# Side-chain changes in a nanobody designed against hemoglobin protease

The target is hemoglobin protease from Enterobacteriaceae, possibly a single domain of it: MNGVQGDNLHKIGEGVLKVNGTGINPGGLKVGDGTVILAQRPDEDGKVQAFSSVNIASGRPTVILTDSRQVNPDNISWGF

The starting nanobody, numbered sequentially rather than by an antibody scheme, is: QVQLQESGGGLVQPGGSLRLSCAASGLTSIINEMSWYRQAPGKERELVATTSSGGGYTQYADSVKGRFTISRDNAKNTVSLQMNSLKPEDTAVYYCNLLIILRRVRFFYWGQGTQVTVSS

This is the structural model for those sequences.
Amino acid sequence: MNGVQGDNLHKIGEGVLKVNGTGINPGGLKVGDGTVILAQRPDEDGKVQAFSSVNIASGRPTVILTDSRQVNPDNISWGF
Amino acid sequence: QVQLQESGGGLVQPGGSLRLSCAASGLTSIINEMSWYRQAPGKERELVATTSSGGGYTQYADSVKGRFTISRDNAKNTVSLQMNSLKPEDTAVYYCNLLIILRRVRFFYWGQGTQVTVSS
Repeated sequence: MNGVQGDNLHKIGEGVLKVNGTGINPGGLKVGDGTVILAQRPDEDGKVQAFSSVNIASGRPTVILTDSRQVNPDNISWGF
Repeated sequence: QVQLQESGGGLVQPGGSLRLSCAASGLTSIINEMSWYRQAPGKERELVATTSSGGGYTQYADSVKGRFTISRDNAKNTVSLQMNSLKPEDTAVYYCNLLIILRRVRFFYWGQGTQVTVSS
């Protein structure tokens, strides 16, 4: 099930997590604290998506999208 | 969809000048920083110049200080790079880059690049 039905991730600590896998991850990201850098690389077919969605806690977390293909911006939400 | 189009690249002799331009379209928010990066064959992409939306922050790579000038036209969402006294080591693909910050998310957008070649 690598990447299929979602490798979901919930970042909860301070510090920086860099996501630099390859291809499409259908799972979601929740960021509770700290910084997440989305730097997923294309697969052999040129397809790339770090997460299908990103949900960001109010106040403190920062998310960095290194290019426009990391997550559909319509699927970014704030508050939990 | 945010799209970036670079122009102004080409072939020039050492000591010459070029002016790169990058126009942004499809924007729905303010651009926080506009930048130029470059990547020479076999090398990592490097920052050349960056400027903030208000112009209060401008930074250059040491290798281009005094020779290159970044400027932006907020009304046209355009950033330019005036490159004077060009050297063979300035040969690279030059990329336009935008930073948009929205509610603690930093969105980076990249152009497809324009080739600059400095050669006798």

All structures and outcomes here are computed predictions, and no affinity has been measured.

## Step 1. Y109L

The starting design is the first template. Its Tyr109, in the CDR3 loop, rests against target Ser68. The predicted outcome of Y109L is a large loss of binding. No reliable pose emerges, and this one contact does little to explain why.

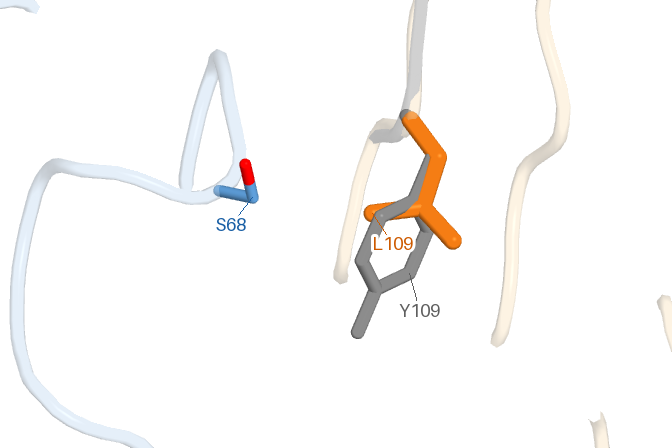
Y109L overlaid on the template's pose near target Ser68, with the old side chain gray, the new one orange and the target blue. Throughout, dashed lines are the polar contacts of just the one model drawn; the text goes by what most predictions agree on, which may be fewer bonds.

## Step 2. V105A

Binder Val105, in CDR3, touches target Val63, Leu65 and Trp78. As a result of V105A, predicted affinity decreases. The nanobody shifts, placing Ala105 against target Ile56, Pro61 and Trp78. Binder Val2 gains contacts, but Arg103 and Arg104 lose hydrogen bonds to the target backbone. Alanine probably offers too little nonpolar surface.

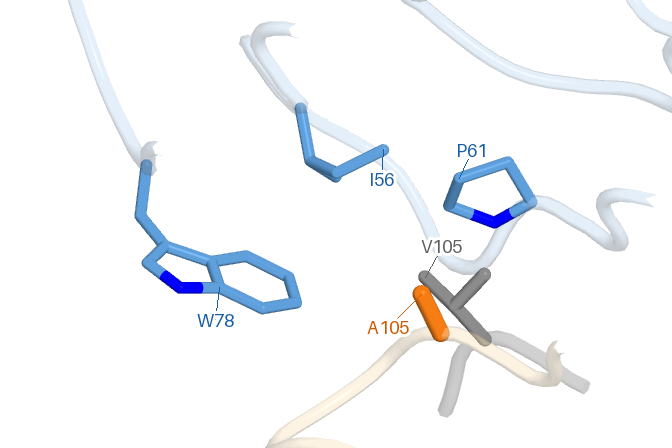
V105A in the variant's pose, with target Ile56, Pro61 and Trp78.

## Step 3. F107E

Binder Phe107, also in CDR3, lies on target Leu65 and Ile76. In the F107E mutant, modelled binding is greatly diminished, and no dependable pose is found. The likely cause is the cost of placing a carboxylate, which needs water or polar partners, against hydrocarbon.

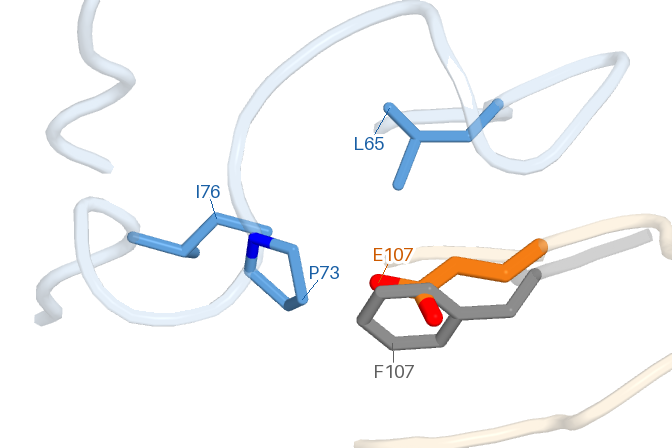
F107E overlaid on the template's pose, with target Leu65, Pro73 and Ile76.

## Step 4. R103L and V105W

Binder Arg103, in CDR3, leans on target Trp78 and hydrogen-bonds to it through its own backbone, while Val105 meets target Val63, Leu65 and Trp78. The predicted effect of R103L with V105W is that binding gets much weaker. The complex has no trustworthy pose. Tryptophan may be too bulky, or the arginine may be missed; the two cannot be separated.

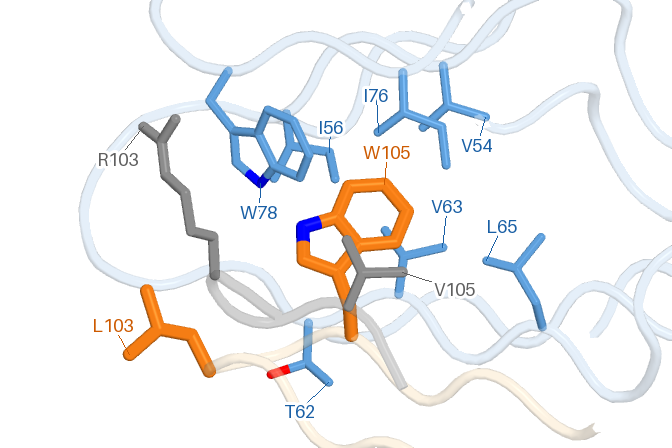
V105W and R103L overlaid on the template's pose, with target Val63, Leu65, Trp78 and their neighbors.

## Step 5. F108M and Y109M

In CDR3, Phe108 covers target Ile64 and Thr66 and pairs backbones with Leu65, while Tyr109 touches target Ser68. The computed outcome of F108M with Y109M is a gain in binding, and this variant becomes the template.

The pose shifts. Met108 forms backbone hydrogen bonds with target Val63 and Leu65, as Arg106 originally did, suggesting that CDR3 has slid two residues along the target strand. Met109 reaches target Leu65, Ser68 and Pro73, and binder Gln1 gains hydrogen bonds while Arg103 and Arg104 lose some. Flexible methionines may suit this alignment, although neither can be credited alone.

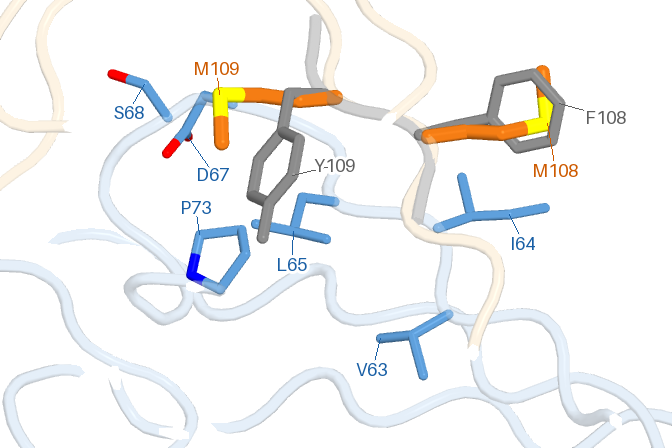
F108M and Y109M in the variant's pose, with target Val63, Ile64, Leu65, Ser68 and Pro73.

## Step 6. R104W

Binder Arg104, in CDR3, hydrogen-bonds to the backbone of target Gly59 but sits near the like charge of target Arg60. With R104W, predicted affinity increases, and the change is carried forward. Trp104 keeps the hydrogen bond and settles against target Ile56, Arg60 and Trp78. Replacing repulsion with broad aromatic packing probably outweighs the contacts lost by binder residues 103, 105 and 107.

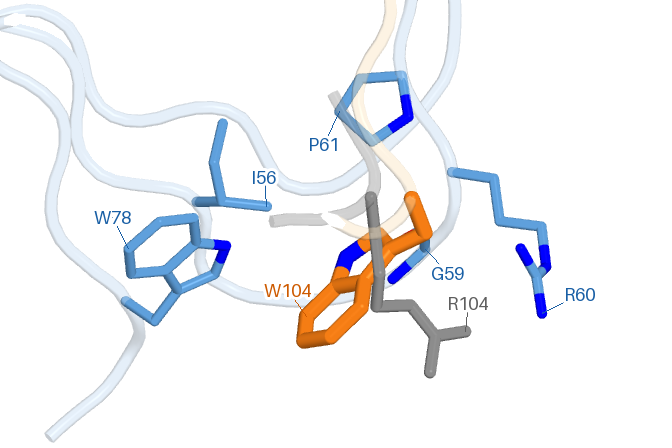
R104W beside target Ile56, Gly59, Arg60, Pro61 and Trp78.

## Step 7. L27I, R103L and F107Y

Binder Leu27, in CDR1, touches target Pro73, and Arg103 touches target Trp78. Phe107 now sits among target Val54, Val63, Pro73 and Ile76. For the L27I, R103L and F107Y mutant, predicted binding is sharply diminished, with no convincing pose. A tyrosine hydroxyl may be unwelcome in that nonpolar patch, but the other changes could also be responsible.

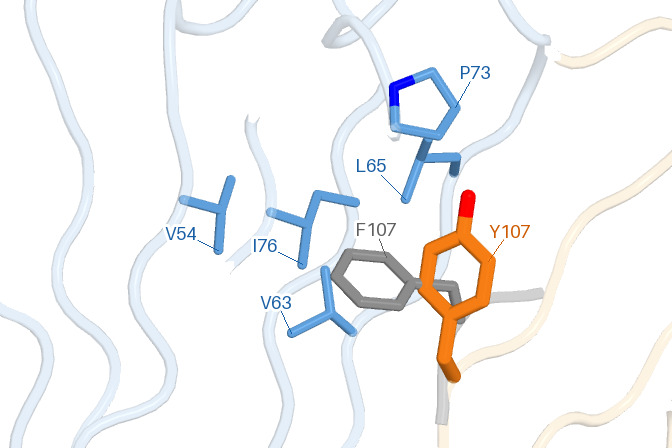
F107Y among target Val54, Val63, Leu65, Pro73 and Ile76.

## Step 8. T28V, S29N and R103W

Thr28 and Ser29 of CDR1 each hydrogen-bond to target Asp74 through both backbone and side chain, while binder Arg103 rests on target Trp78. T28V, S29N and R103W together are expected to make binding much weaker. The placement of the nanobody becomes uncertain. Losing two hydroxyls that suit a carboxylate is a plausible cause, though the bulky Trp103 may contribute.

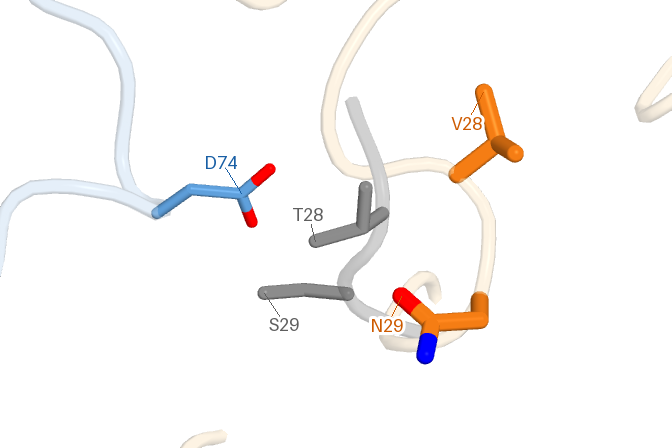
T28V and S29N overlaid on the template's pose beside target Asp74.

## Step 9. T28S and I101L

Binder Thr28 bonds to target Asp74, whereas Ile101 in CDR3 has no consistent contact with the target. The predicted outcome of T28S with I101L is no real change in binding, so the template stands. Ser28 preserves both hydrogen bonds and Leu101 still has no steady partner, which probably explains the tie.

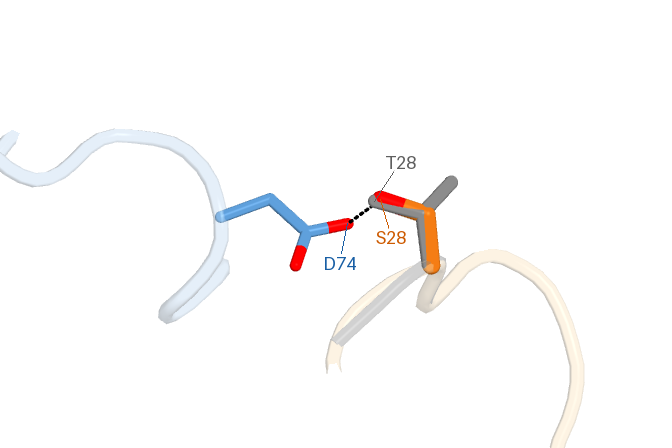
T28S beside target Asp74.

## Step 10. R103F and F107I

Binder Arg103 contacts target Trp78, and Phe107 occupies the patch of target Val54, Val63, Pro73 and Ile76. As a result of R103F and F107I, computed affinity falls steeply, and no credible pose remains. Isoleucine may fill the patch less well than a flat ring, but its effect is confounded with the loss of Arg103.

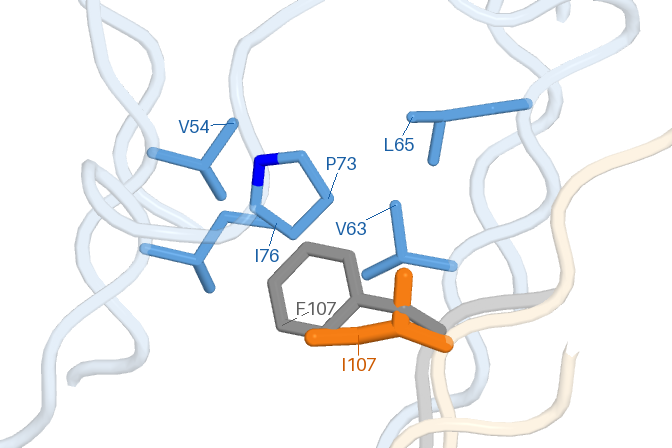
F107I among target Val54, Val63, Leu65, Pro73 and Ile76.

## Step 11. R103A, W104E and R106H

Binder Arg103 touches target Trp78, and Trp104 engages target Ile56, Gly59, Arg60 and Trp78. Arg106, in CDR3, pairs backbones with target Pro61 and Val63 and rests on Thr62. In the R103A, W104E and R106H mutant, modelled binding is greatly diminished.

Ala103 and His106 retain their predecessors' partners. Glu104 forms a salt bridge with target Arg60 but loses the other contacts, suggesting that an exposed charge pair is a poor substitute for the ring. The other changes may add to the loss.

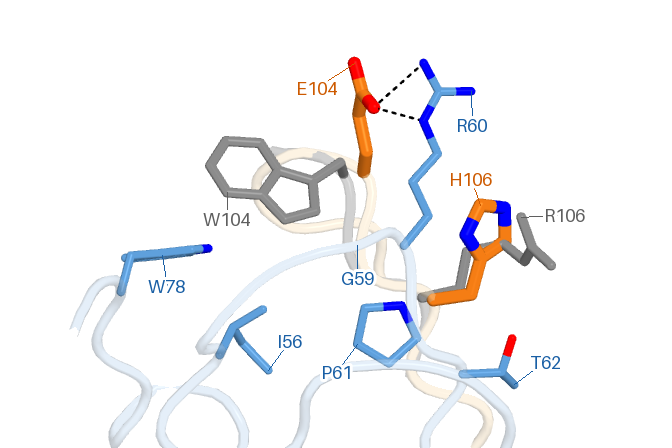
W104E and R106H with target Ile56, Arg60, Pro61, Thr62 and Trp78.

## Step 12. T28S

Binder Thr28, which hydrogen-bonds to target Asp74, now changes alone. T28S is predicted to make binding neither stronger nor weaker, and the template keeps threonine. Serine forms the same bonds, so the methyl group appears dispensable.

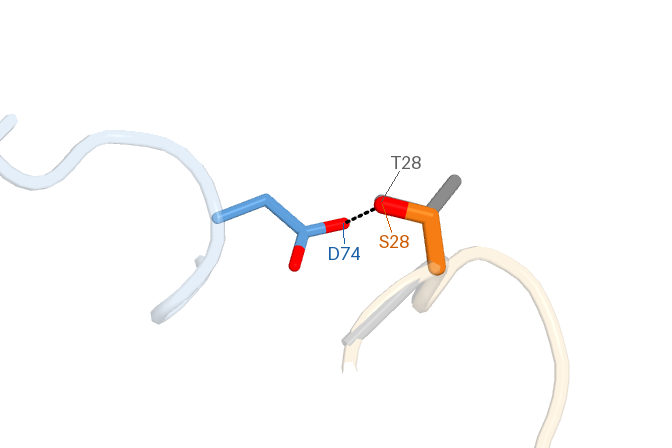
T28S next to target Asp74.

## Step 13. W104R, M108Y and M109Y

Binder Trp104 lies against target Ile56, Arg60 and Trp78, Met108 pairs with the backbone of target Val63 and Leu65, and Met109 touches target Leu65, Ser68 and Pro73. The computed outcome of W104R, M108Y and M109Y is a large loss of binding.

The pose moves back toward the original. Arg104 pairs with target Val63, Tyr108 pairs only with Leu65, and Tyr109 touches only Ser68, while binder Val2 loses its contacts. These residues resemble the starting ones and probably favor the starting alignment.

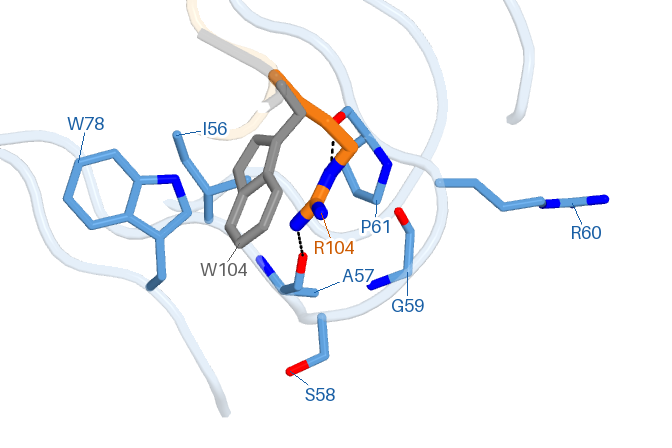
W104R in the variant's pose, with target Ile56 through Pro61 and Trp78.

## Step 14. S29H and M109W

Binder Ser29 hydrogen-bonds to target Asp74, and Met109 fits against target Leu65, Ser68 and Pro73. With S29H and M109W, predicted affinity drops sharply, and the pose is unresolved. Both replacements are larger and stiffer, so crowding at either site is plausible.

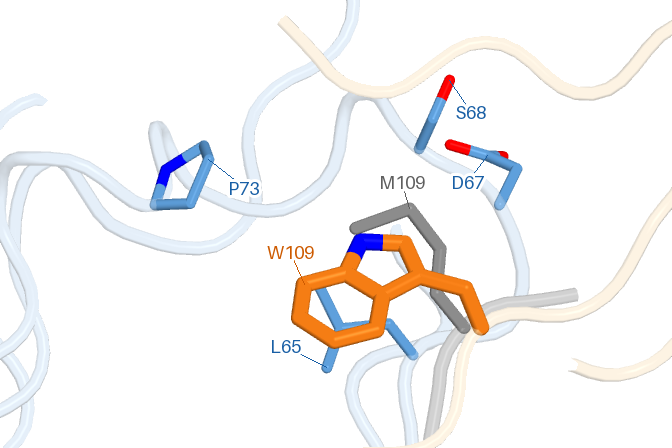
M109W with target Leu65, Asp67, Ser68 and Pro73.

## Step 15. W104I and R106K

Binder Trp104 spans target Ile56, Gly59, Arg60 and Trp78, while Arg106 pairs with target Pro61 and Val63 and touches Thr62. For the W104I and R106K mutant, expected binding is strongly diminished. Lys106 keeps those contacts and Val105 gains target Trp78, but Ile104 touches only Arg60. Position 104 is therefore the likelier cause, and hydrophobicity alone seems insufficient there.

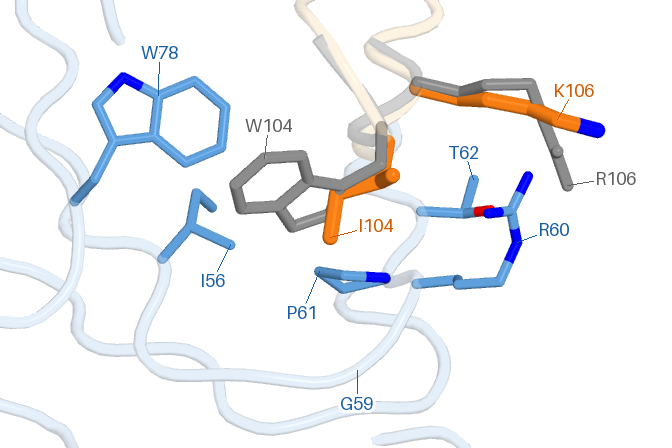
W104I and R106K with target Ile56, Arg60, Pro61, Thr62 and Trp78.

## Step 16. T28S, L102I and R106K

Binder Thr28 bonds to target Asp74, Leu102 in CDR3 touches target Pro73 and Ile76, and Arg106 runs along target Pro61, Thr62 and Val63. The predicted effect of T28S, L102I and R106K is that binding gets stronger, and all three enter the template.

Each new residue keeps the same partners, and Val105 gains target Trp78, as it did in step 15 without benefit, so the contacts do not explain the improvement. Since T28S was neutral alone, L102I, R106K or the combination is more likely responsible.

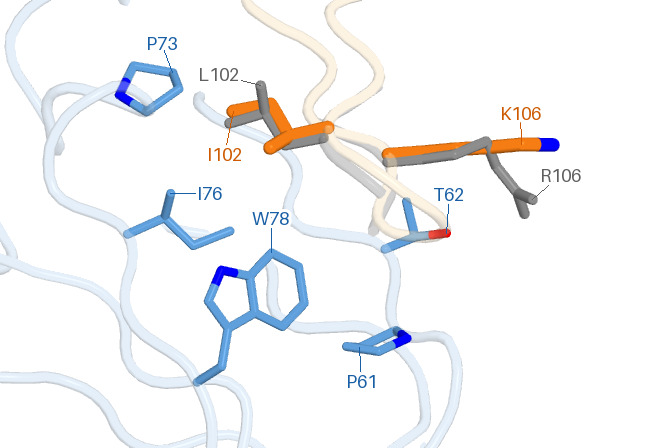
R106K and L102I with target Pro61, Thr62, Pro73, Ile76 and Trp78.

## Step 17. R103S, V105A and M108L

Binder Arg103 touches target Trp78, Val105 meets target Ile56, Pro61 and Trp78, and Met108 pairs with target Val63 and Leu65. The modelled outcome of R103S, V105A and M108L is a large loss of binding. All these contacts persist, Leu108 adds target Ile64, and binder Leu4 leaves target Ser68. The contacts say little about so large a loss, though shorter side chains at 103 and 105 may bury less surface.

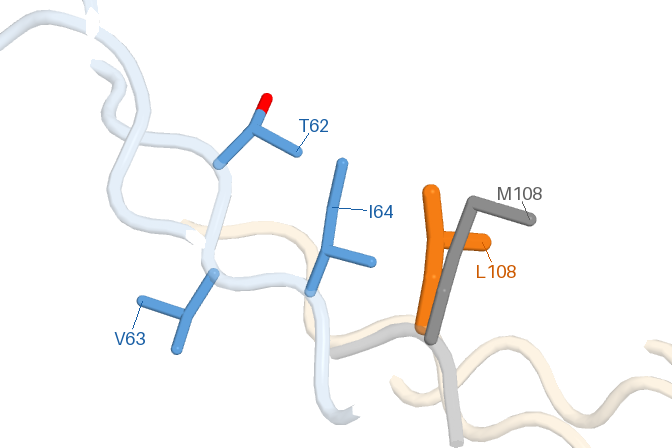
M108L with target Thr62, Val63 and Ile64.

## Step 18. M108H

Binder Met108 holds target Val63 and Leu65 through backbone hydrogen bonds. With M108H, predicted affinity holds, and methionine stays in the template. His108 keeps both bonds and also touches target Ile64. Reliance on the backbone probably allows some side-chain freedom, provided the strand alignment survives.

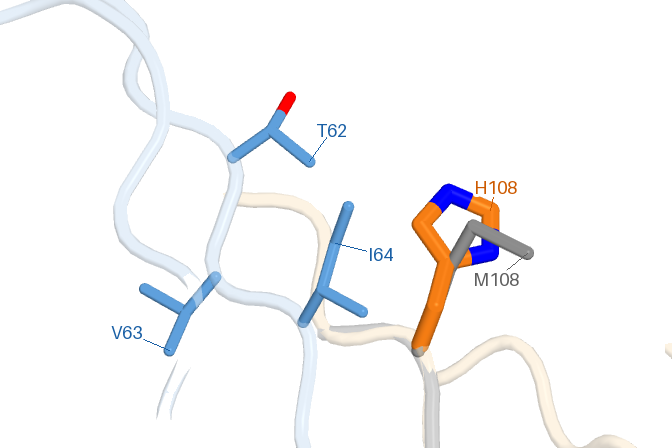
M108H with target Thr62, Val63 and Ile64.

## Step 19. W104R and M108Y

Binder Trp104 bonds to target Gly59 and lies on Arg60 and Trp78, while Met108 pairs with target Val63 and Leu65. In the W104R and M108Y mutant, computed binding is greatly diminished.

The original alignment returns even with Met109 present. Arg104 pairs with target Val63, Tyr108 covers target Ile64 and Thr66, and binder Val2 loses target Ser68 and Asn72. As in step 13, arginine at 104 together with a six-membered aromatic ring at 108 appears to favor that arrangement.

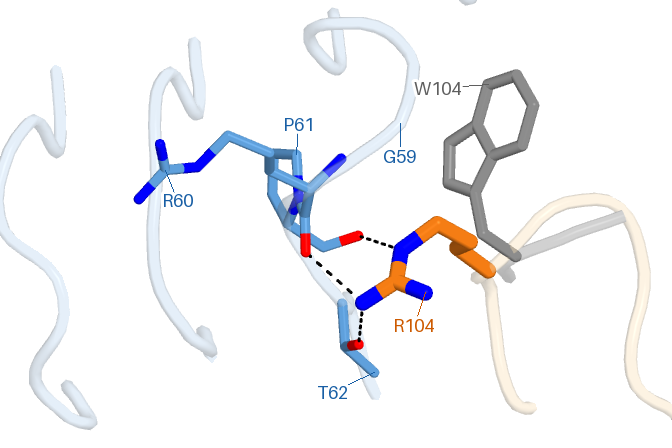
W104R in the variant's pose, with target Gly59, Arg60, Pro61 and Thr62.

## The best design and what the target favors

The best design comes from step 16 and carries T28S, L102I, R104W, R106K, F108M and Y109M. It is predicted to bind far better than the starting nanobody, with a confidently modelled interface.

Its sequence is: QVQLQESGGGLVQPGGSLRLSCAASGLSSIINEMSWYRQAPGKERELVATTSSGGGYTQYADSVKGRFTISRDNAKNTVSLQMNSLKPEDTAVYYCNLLIIIRWVKFMMWGQGTQVTVSS

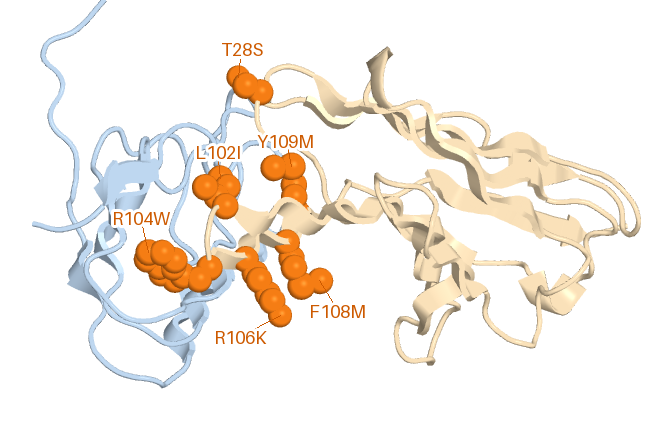
The final complex, with the target pale blue, the nanobody pale orange and the changed side chains as orange spheres.

The predictions favor a CDR3 that runs along the target strand, with binder residues 106 and 108 and framework Trp110 pairing with the backbone of target Pro61, Val63 and Leu65. Lysine fits at 106, and methionine or histidine at 108.

Nonpolar side chains surround this pairing. The models favor tryptophan at 104 against target Arg60 and Trp78, valine at 105 by Ile56 and Pro61, and phenylalanine at 107 among Val54, Val63, Pro73 and Ile76. Isoleucine at 102 and methionine at 109 flank target Pro73. In CDR1, small hydroxyl-bearing residues at 28 and 29 suit target Asp74.

The predictions argue against charge at 107, alanine at 105, leucine at 109 in the starting pose, and replacing Trp104, especially with arginine alongside Tyr108. Larger residues at 29 and tryptophan at 109 are also suspect, though tested only in combination. Arg103 is best retained, since every variant lacking it is predicted to bind far worse, although it is never changed alone.